# A nanobody against a TetR-family regulator

The surface covered by this nanobody was a stretch of helices on a TetR-family bacterial regulatory protein from Actinomycetes. It combined small alanines and serines with aromatic rings and several charged side chains. All structures and effects described here were computed, and none was measured in an experiment.

Target sequence: MPPQSAEPVPGPAPQRPRRADAQRNYDLLVAAARDVFHDHGVDAPLDDIARRAGVGNATMYRHFPTRRELIIAVYSGEVAELWARSQSLLAEDPPGDALFDWLHDFIAHVAAKRELALSITDDPAGRRSALFDRWHHSMRTAASALLTRAQNAGAVRADLNVSELLALANGIALTTTDAAQARRLVLLLRQGTDVPPESADSVR

Starting nanobody: QVQLQESGGGLVQAGGSLRLSCAASGNIFDLILMGWYRQAPGKEREFVAAIVRSGSISYADSVKGRFTISRDNAKNTVYLQMNSLKPEDTAVYYCASIFEEYWGQGTQVTVSS

The two are predicted to dock like this:
């Protein structure tokens, strides 16, 4: 039975892709693009992405008429993964570890994907896309939930706000050159967010 | 326009199994992240599991090893296989998409002791 929305294939062979095959090719292209953009940057040839996915160029163009659409698909998936991670971590103890585990993932994401993010936020008028604002809002919401939980548990000082935390995290992501440096800076950041020692000493 | 419809809830004995389904419609970016949440009487809604279109999966600790989330991208359908059910799994289960912006109506799961 043909797919409800698909048109009949004109011509000789009954080998047109099924809906499942088209969806599989879409997912293979996004997965390949994710790897190629990571290794070679957002200007990597689209033919290399199609080759890596094992998908023909015509099929790739049908799914992604422009480079921007493929970049959006990759970046949307990355943001979704980071969001889903935050939801899992909101249920994990201790809350302080959950916050900083997420923050480490966030920093790694920003550092690795900044080129990707910048390539899709620019439009002919130089304004941010509504899609970028939606993603930015989602990350702030995730960070705020994790921070609030950690503060309510006494793991993080109560006077730190999410804007300050994210500004520090973004600063680490933008300035670090390797994962070891990022880890050291996150450790220092975490130490600065602890409840002051005189308060901790009085609770023993 | 995202539309989400859950099914598969019901009454089951402790130790039993259920499979929930969420049929979805909407553009691909609104459906890139799909998940399950639950709300027991008198409790806040809590995360259960999420799956990204890429196949990446996250679970709440309370369900790891017992629940399995999956999706069929051709059908725009997300599944939650729930095994080894406990009375504390009793809740209304909600399907949600992308950053908790869209929700289904919920399906009741009741696990009797």
């Amino acid at each position: 039975m043909p797919p409800q929305s698909a048109e009949p294939v004109p011509g000789p062979a009954p080998q047109r892709p099924r809906r499942a095959d088209a969806q599989r090719n879409y997912d293979l292209l996004v997965a390949a693009a994710r790897d190629v953009f990571h290794d070679h940057g957002v200007d990597a040839p689209l033919d290399d992405i199609a080759r890596r996915a094992g998908v023909g160029n015509a099929t790739m163009y049908r799914h992604f008429p422009t480079r921007r659409e493929l970049i959006i698909a990759v970046y949307s998936g990355e943001v979704a993964e980071l969001w889903a991670r935050s939801q899992s971590l909101l249920a994990e103890d201790p809350p302080g570890d959950a916050l900083f585990d997420w923050l480490h993932d966030f920093i790694a994401h920003v550092a690795a994907k900044r080129e990707l993010a910048l390539s899709i936020t620019d439009d002919p008028a130089g304004r941010r896309s509504a899609l970028f604002d939606r993603w930015h809002h989602s990350m702030r919401t995730a960070a705020s939930a994790l921070l609030t939980r950690a503060q309510n548990a006494g793991a993080v000082r109560a006077d730190l706000n999410v804007s300050e935390l994210l500004a520090l995290a973004n600063g680490i992501a933008l300035t670090t050159t390797d994962a070891a440096q990022a880890r050291r800076l996150v450790l220092l950041l975490r130490q600065g967010t602890d409840v002051p020692p005189e308060s901790a000493d009085s609770v023993r | 326009q995202v539309q989400l419809q859950e099914s598969g809830g019901g009454l089951v004995q402790a130790g039993g199994s259920l499979r929930l389904s969420c049929a979805a419609s909407g553009n691909i970016f609104d459906l890139i992240l799909m998940g399950w949440y639950r709300q027991a009487p008198g409790k806040e809604r809590e995360f259960v599991a999420a799956i990204v279109r890429s196949g990446s999966i996250s679970y709440a600790d309370s369900v790891k090893g017992r629940f399995t989330i999956s999706r069929d991208n051709a059908k725009n359908t997300v599944y939650l296989q729930m095994n080894s059910l406990k009375p504390e799994d009793t809740a209304v289960y909600y399907c949600a998409s992308i950053f908790e912006e869209y929700w289904g109506q919920g399906t009741q799961v009741t696990v009797s002791s």

Residues are numbered sequentially along each chain, without an antibody numbering scheme.

In the starting complex, the binder's CDR1 laid I28, F29, I32 and L33 against the target's Y26, I72/A73, S76 and A80/W83, respectively, while its D30 formed a salt bridge with the target's R134. CDR2 reached the target's Q23, Y26 and D27 through R53, and A80, E81 and A84 through neighbouring residues. F99 of CDR3 sat among the target's V79, A80, W83, W135 and S138.

Each variant carried one edit to the binder and was compared with the working design, meaning the best design up to that point.

## CDR2 positions 53 and 58

Due to S58R, the predicted interaction was severely undermined. The binder's S58 had rested against the target's A84, and with arginine there the complex could not be placed reliably, so no new contacts could be read. A long, charged side chain probably needed more room than this spot against the helix offered. The working design kept its serine.

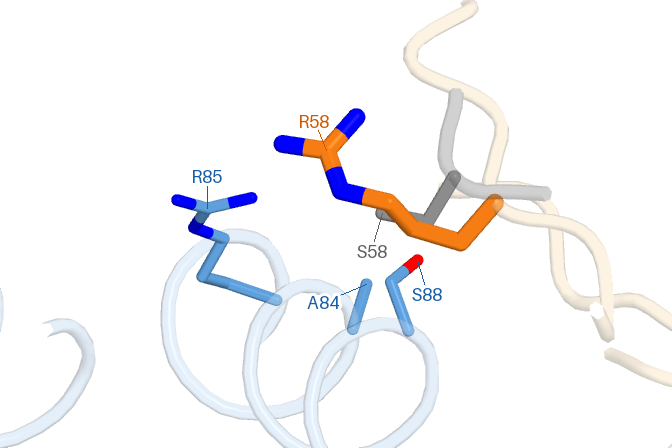
S58R near the target's A84, R85 and S88, with the old side chain in gray, the new one in orange and target residues in blue. Dashes in these pictures mark polar contacts in a single prediction; a bond that most other predictions lack is treated as absent in the text.

When the binder carried R53S, its predicted affinity fell. R53 had hydrogen-bonded to the target's Q23, lain against Y26 and D27, and formed a salt bridge with D27. Serine only grazed D27, and a new contact between the binder's N73 and the target's Q23 did not make up the difference. The likely reason was that serine had neither the reach nor the positive charge of arginine, and the edit was dropped.

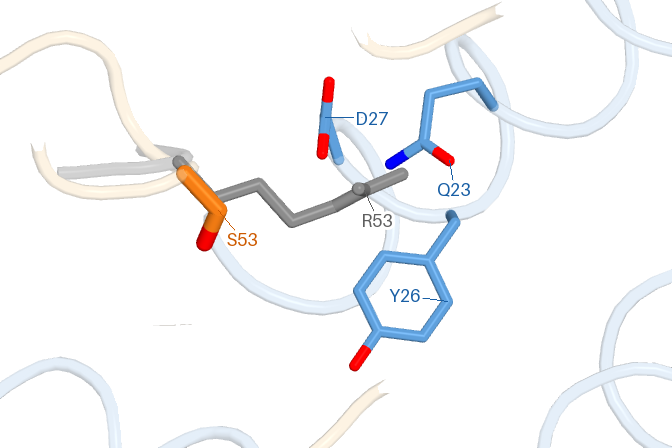
R53S beside the target's Q23, Y26 and D27.

In terms of predicted binding, S58L made the binder far inferior to the working design. Leucine lay against the target's Q87 and S88, where serine had touched A84. The binder's framework residue F47 lost its contact with Q87, while its E100 came up against the target's R134. This suggested that the larger side chain shifted the binder on the helix, even without a charge. S58 stayed.

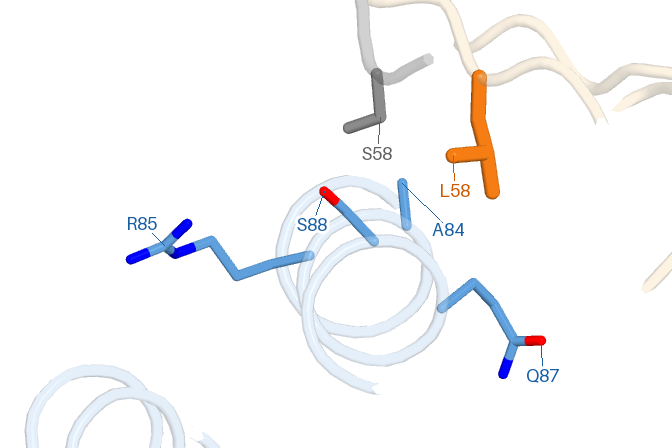
S58L with the target's A84, R85, Q87 and S88.

Carrying R53H, the modelled complex appeared much less stable than that of the working design. No dependable pose emerged to show what replaced the arginine's contacts with the target's Q23, Y26 and D27. Histidine is shorter and mostly uncharged at neutral pH, so it was presumably a poor partner for the aspartate. It was not adopted.

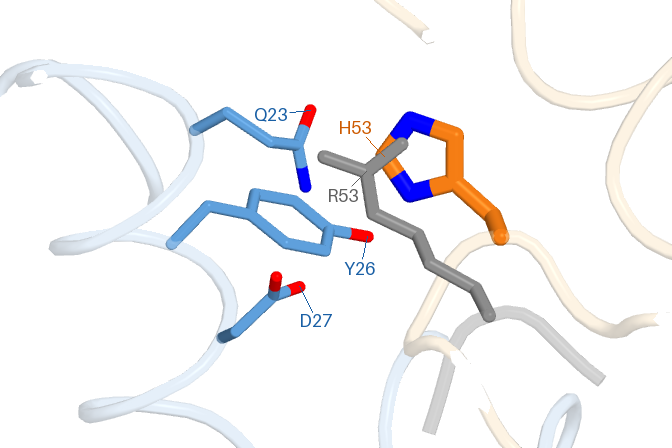
R53H and the target's Q23, Y26 and D27.

As a result of R53T, a great deal of predicted affinity was lost. Threonine hardly reached the target's D27 and kept none of the arginine's hold on Q23 or Y26. In CDR3, the binder's E100 gained a contact with the target's R134 and its E101 a hydrogen bond to H137, without offsetting the loss. These replacements all pointed to a need for a long, positive side chain, although the contacts did not explain why threonine fared worse than serine. R53 was retained.

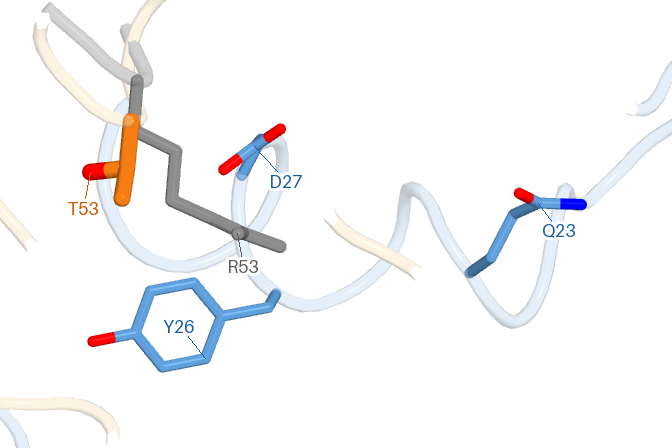
R53T facing the target's Q23, Y26 and D27.

## CDR1 position 28 and the CDR3 loop

Due to I28W, the interaction was predicted to weaken. Tryptophan lay against the target's Y26, as isoleucine had, but the binder's neighbouring F29 came away from the target's I72 and A73. The hydrogen bond from the binder's E101 to the target's H137 also appeared. The bulky ring may have disturbed CDR1 enough to unseat F29 while finding no new partner of its own. The working design kept I28.

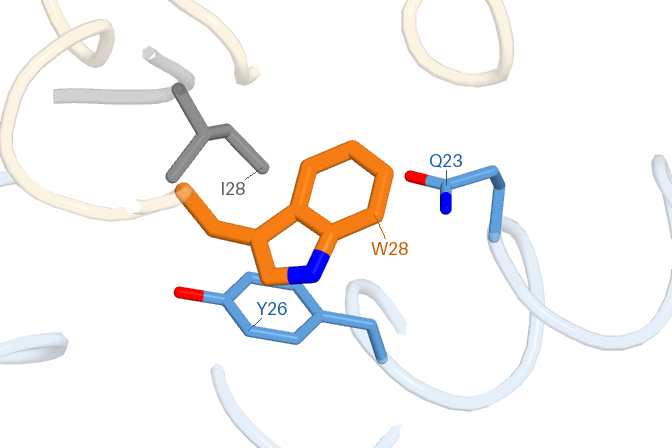
I28W next to the target's Q23 and Y26.

With E100D in the binder, predicted affinity rose. The glutamate had made no consistent contact with the target, whereas aspartate, shorter by one methylene, formed a salt bridge with the target's R134. The binder's E101 also hydrogen-bonded to the target's H137, and its F99 lost contact with W83. The shorter side chain may have let CDR3 settle more comfortably, though this variant could not separate that effect from the salt bridge. E100D was carried into the working design.

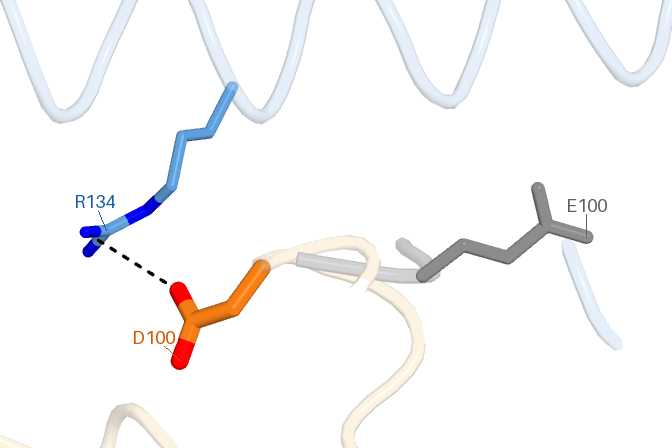
E100D beside the target's R134, with the old binder laid onto the new pose.

For binding the target, I98V was predicted to leave the binder inferior to the new working design. There, the binder's I98 rested on the target's W83. Valine still touched that ring, but the hydrogen bond from the binder's E101 to the target's H137 disappeared. Removing a methylene may have loosened the fit against the tryptophan and shifted the loop. I98 was kept.

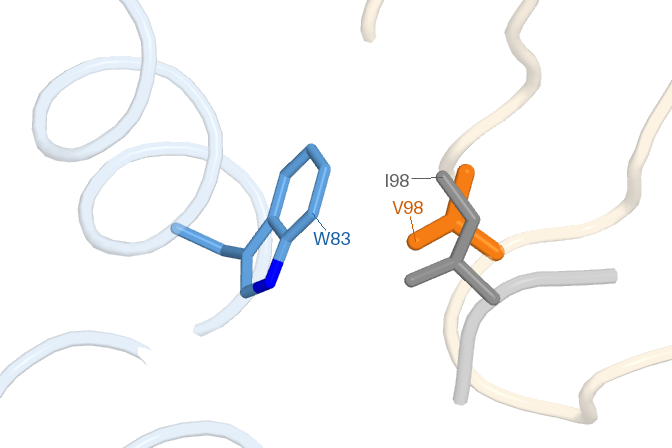
I98V against the target's W83.

## The helix from A80 to S88

Carrying S58N, the complex appeared far less stable in the prediction. The binder's S58 touched the target's Q87 in the working design, while the asparagine variant gave no trustworthy binding arrangement. Asparagine is polar like serine and only moderately larger. Taken with arginine and leucine, it suggested that size was the limit here, whatever the chemistry. The edit was discarded.

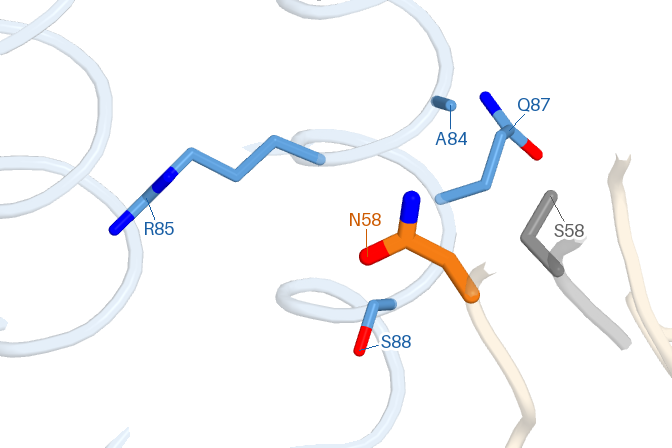
S58N near the target's A84, R85, Q87 and S88.

As a result of L33V, much of the predicted affinity was lost. Valine touched the target's A80 and W83, just as leucine had, but the surroundings rearranged. The binder's A50 and F99 gained contact with W83 and its S58 hydrogen-bonded to the target's S88, while its F47 left W83 and its V52 left the target's E81. The shorter, beta-branched valine probably filled this central hydrophobic site less well, even with the same partners. L33 remained.

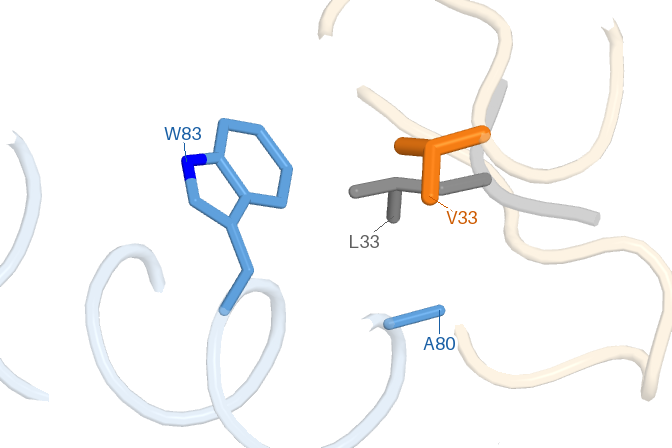
L33V over the target's A80 and W83.

Due to V52I, the computed interaction was sharply undermined. The binder's V52 had fitted against the target's A80 and E81, and with isoleucine the position of the binder became too uncertain to interpret. One plausible reading was that valine already filled the space next to the helix, leaving no room for another carbon. The working design kept V52.

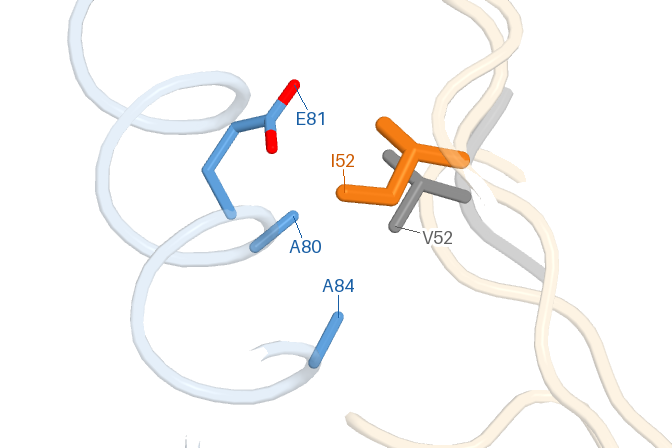
V52I with the target's A80, E81 and A84.

## The rim of the interface

When the binder carried D100S, its predicted affinity rose. Aspartate's salt bridge with the target's R134 was gone, serine merely brushed that residue, and no other contact changed. The contacts therefore did not explain the gain, but they indicated that this salt bridge was dispensable. Across glutamate, aspartate and serine, each shorter side chain did better, so position 100 may simply have favored a small residue. D100S joined the working design.

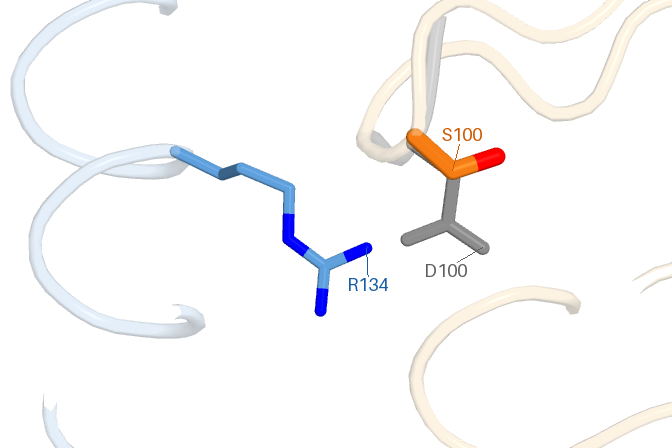
D100S beside the target's R134.

In terms of predicted binding, S58A made the binder superior to the working design. The serine had by then been lying against the target's Q87 and S88, whereas alanine sat against A84. A methyl group meeting another alanine makes a compact nonpolar contact, with no hydroxyl to strip of water. That reading fitted the large predicted losses with the bigger arginine, leucine and asparagine. S58A was carried forward.

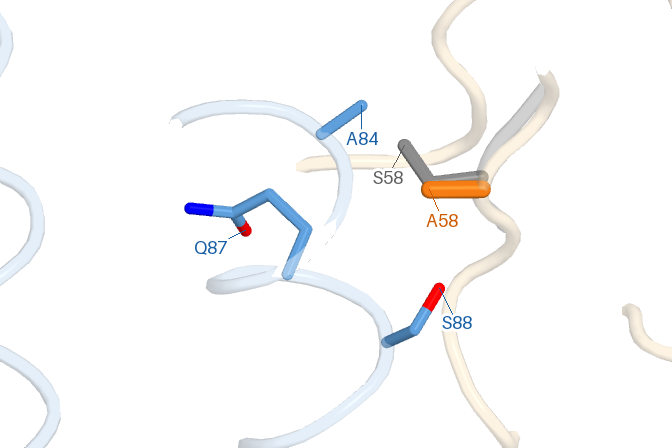
S58A with the target's A84, Q87 and S88.

Carrying S56A, the modelled complex appeared about as stable as that of the working design. The binder's S56 had hydrogen-bonded to the target's E81, which alanine scarcely touched. The binder's F29 also lost contact with the target's L131, and its F99 with W135. The hydrogen bond seemed to contribute little, perhaps because the binder's S54 still bonded to the same glutamate. With nothing gained, S56 stayed.

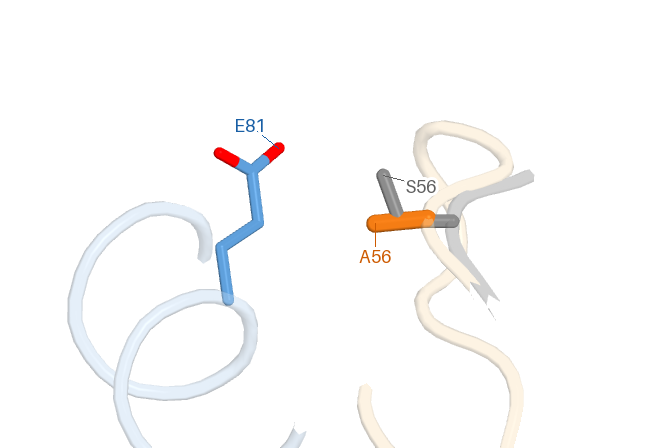
S56A next to the target's E81.

As a result of I28L, predicted affinity was neither appreciably gained nor lost. Leucine took over isoleucine's contact with the target's Y26, and the binder's F99 lost touch with the target's W135. The site apparently accepted either aliphatic side chain of this size, though it had not suited the bulkier tryptophan. The working design kept I28.

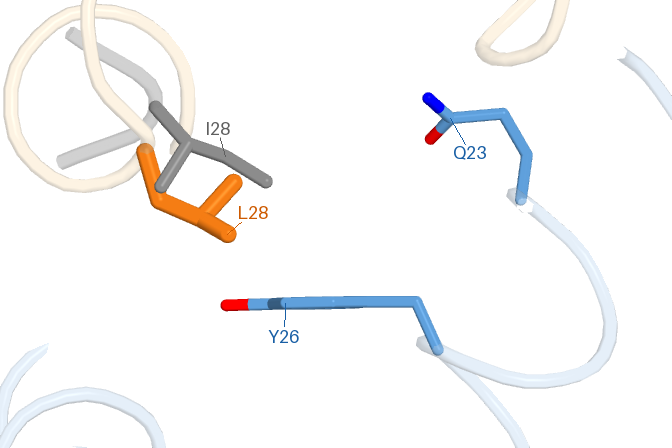
I28L beside the target's Q23 and Y26.

## The resulting complex

The best design overall differed from the start by S58A/E100S, with position 100 reached by way of aspartate. It was predicted to bind far better than the starting nanobody, and its interface was modelled with confidence.

Final nanobody: QVQLQESGGGLVQAGGSLRLSCAASGNIFDLILMGWYRQAPGKEREFVAAIVRSGSIAYADSVKGRFTISRDNAKNTVYLQMNSLKPEDTAVYYCASIFSEYWGQGTQVTVSS

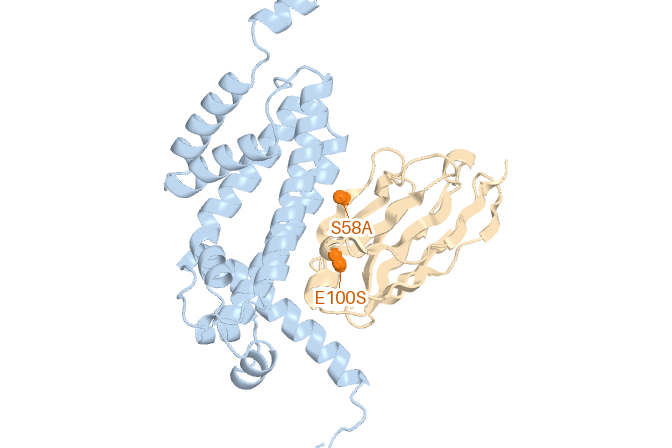
The whole final complex, with the target in pale blue, the binder in pale orange and the side chains changed by S58A/E100S as orange spheres.

## What the target asks of a binder

The predictions favored a closely fitted hydrophobic centre over the target's A80 and W83, made by the binder's L33, V52 and I98. Even conservative edits there were costly, whether shortening L33 or I98 or enlarging V52. The binder's F29, F47 and F99 added aromatic contacts and its D30 paired with the target's R134, but these positions were never edited, so their importance remained untested.

Facing the target's Q23 and D27, the predictions favored arginine at binder position 53 over serine, threonine or histidine. Position 28, against the target's Y26, did best with a medium aliphatic side chain, either isoleucine or leucine, and position 56 tolerated serine or alanine.

The predicted gains came from smaller side chains: alanine at position 58 against the target's A84, and serine at position 100 near the target's R134, where a salt bridge was not needed. The changes to avoid were anything larger than serine at 58, extra bulk at 28 or 52, trimming the hydrophobic centre, and giving up the long, positive side chain at 53.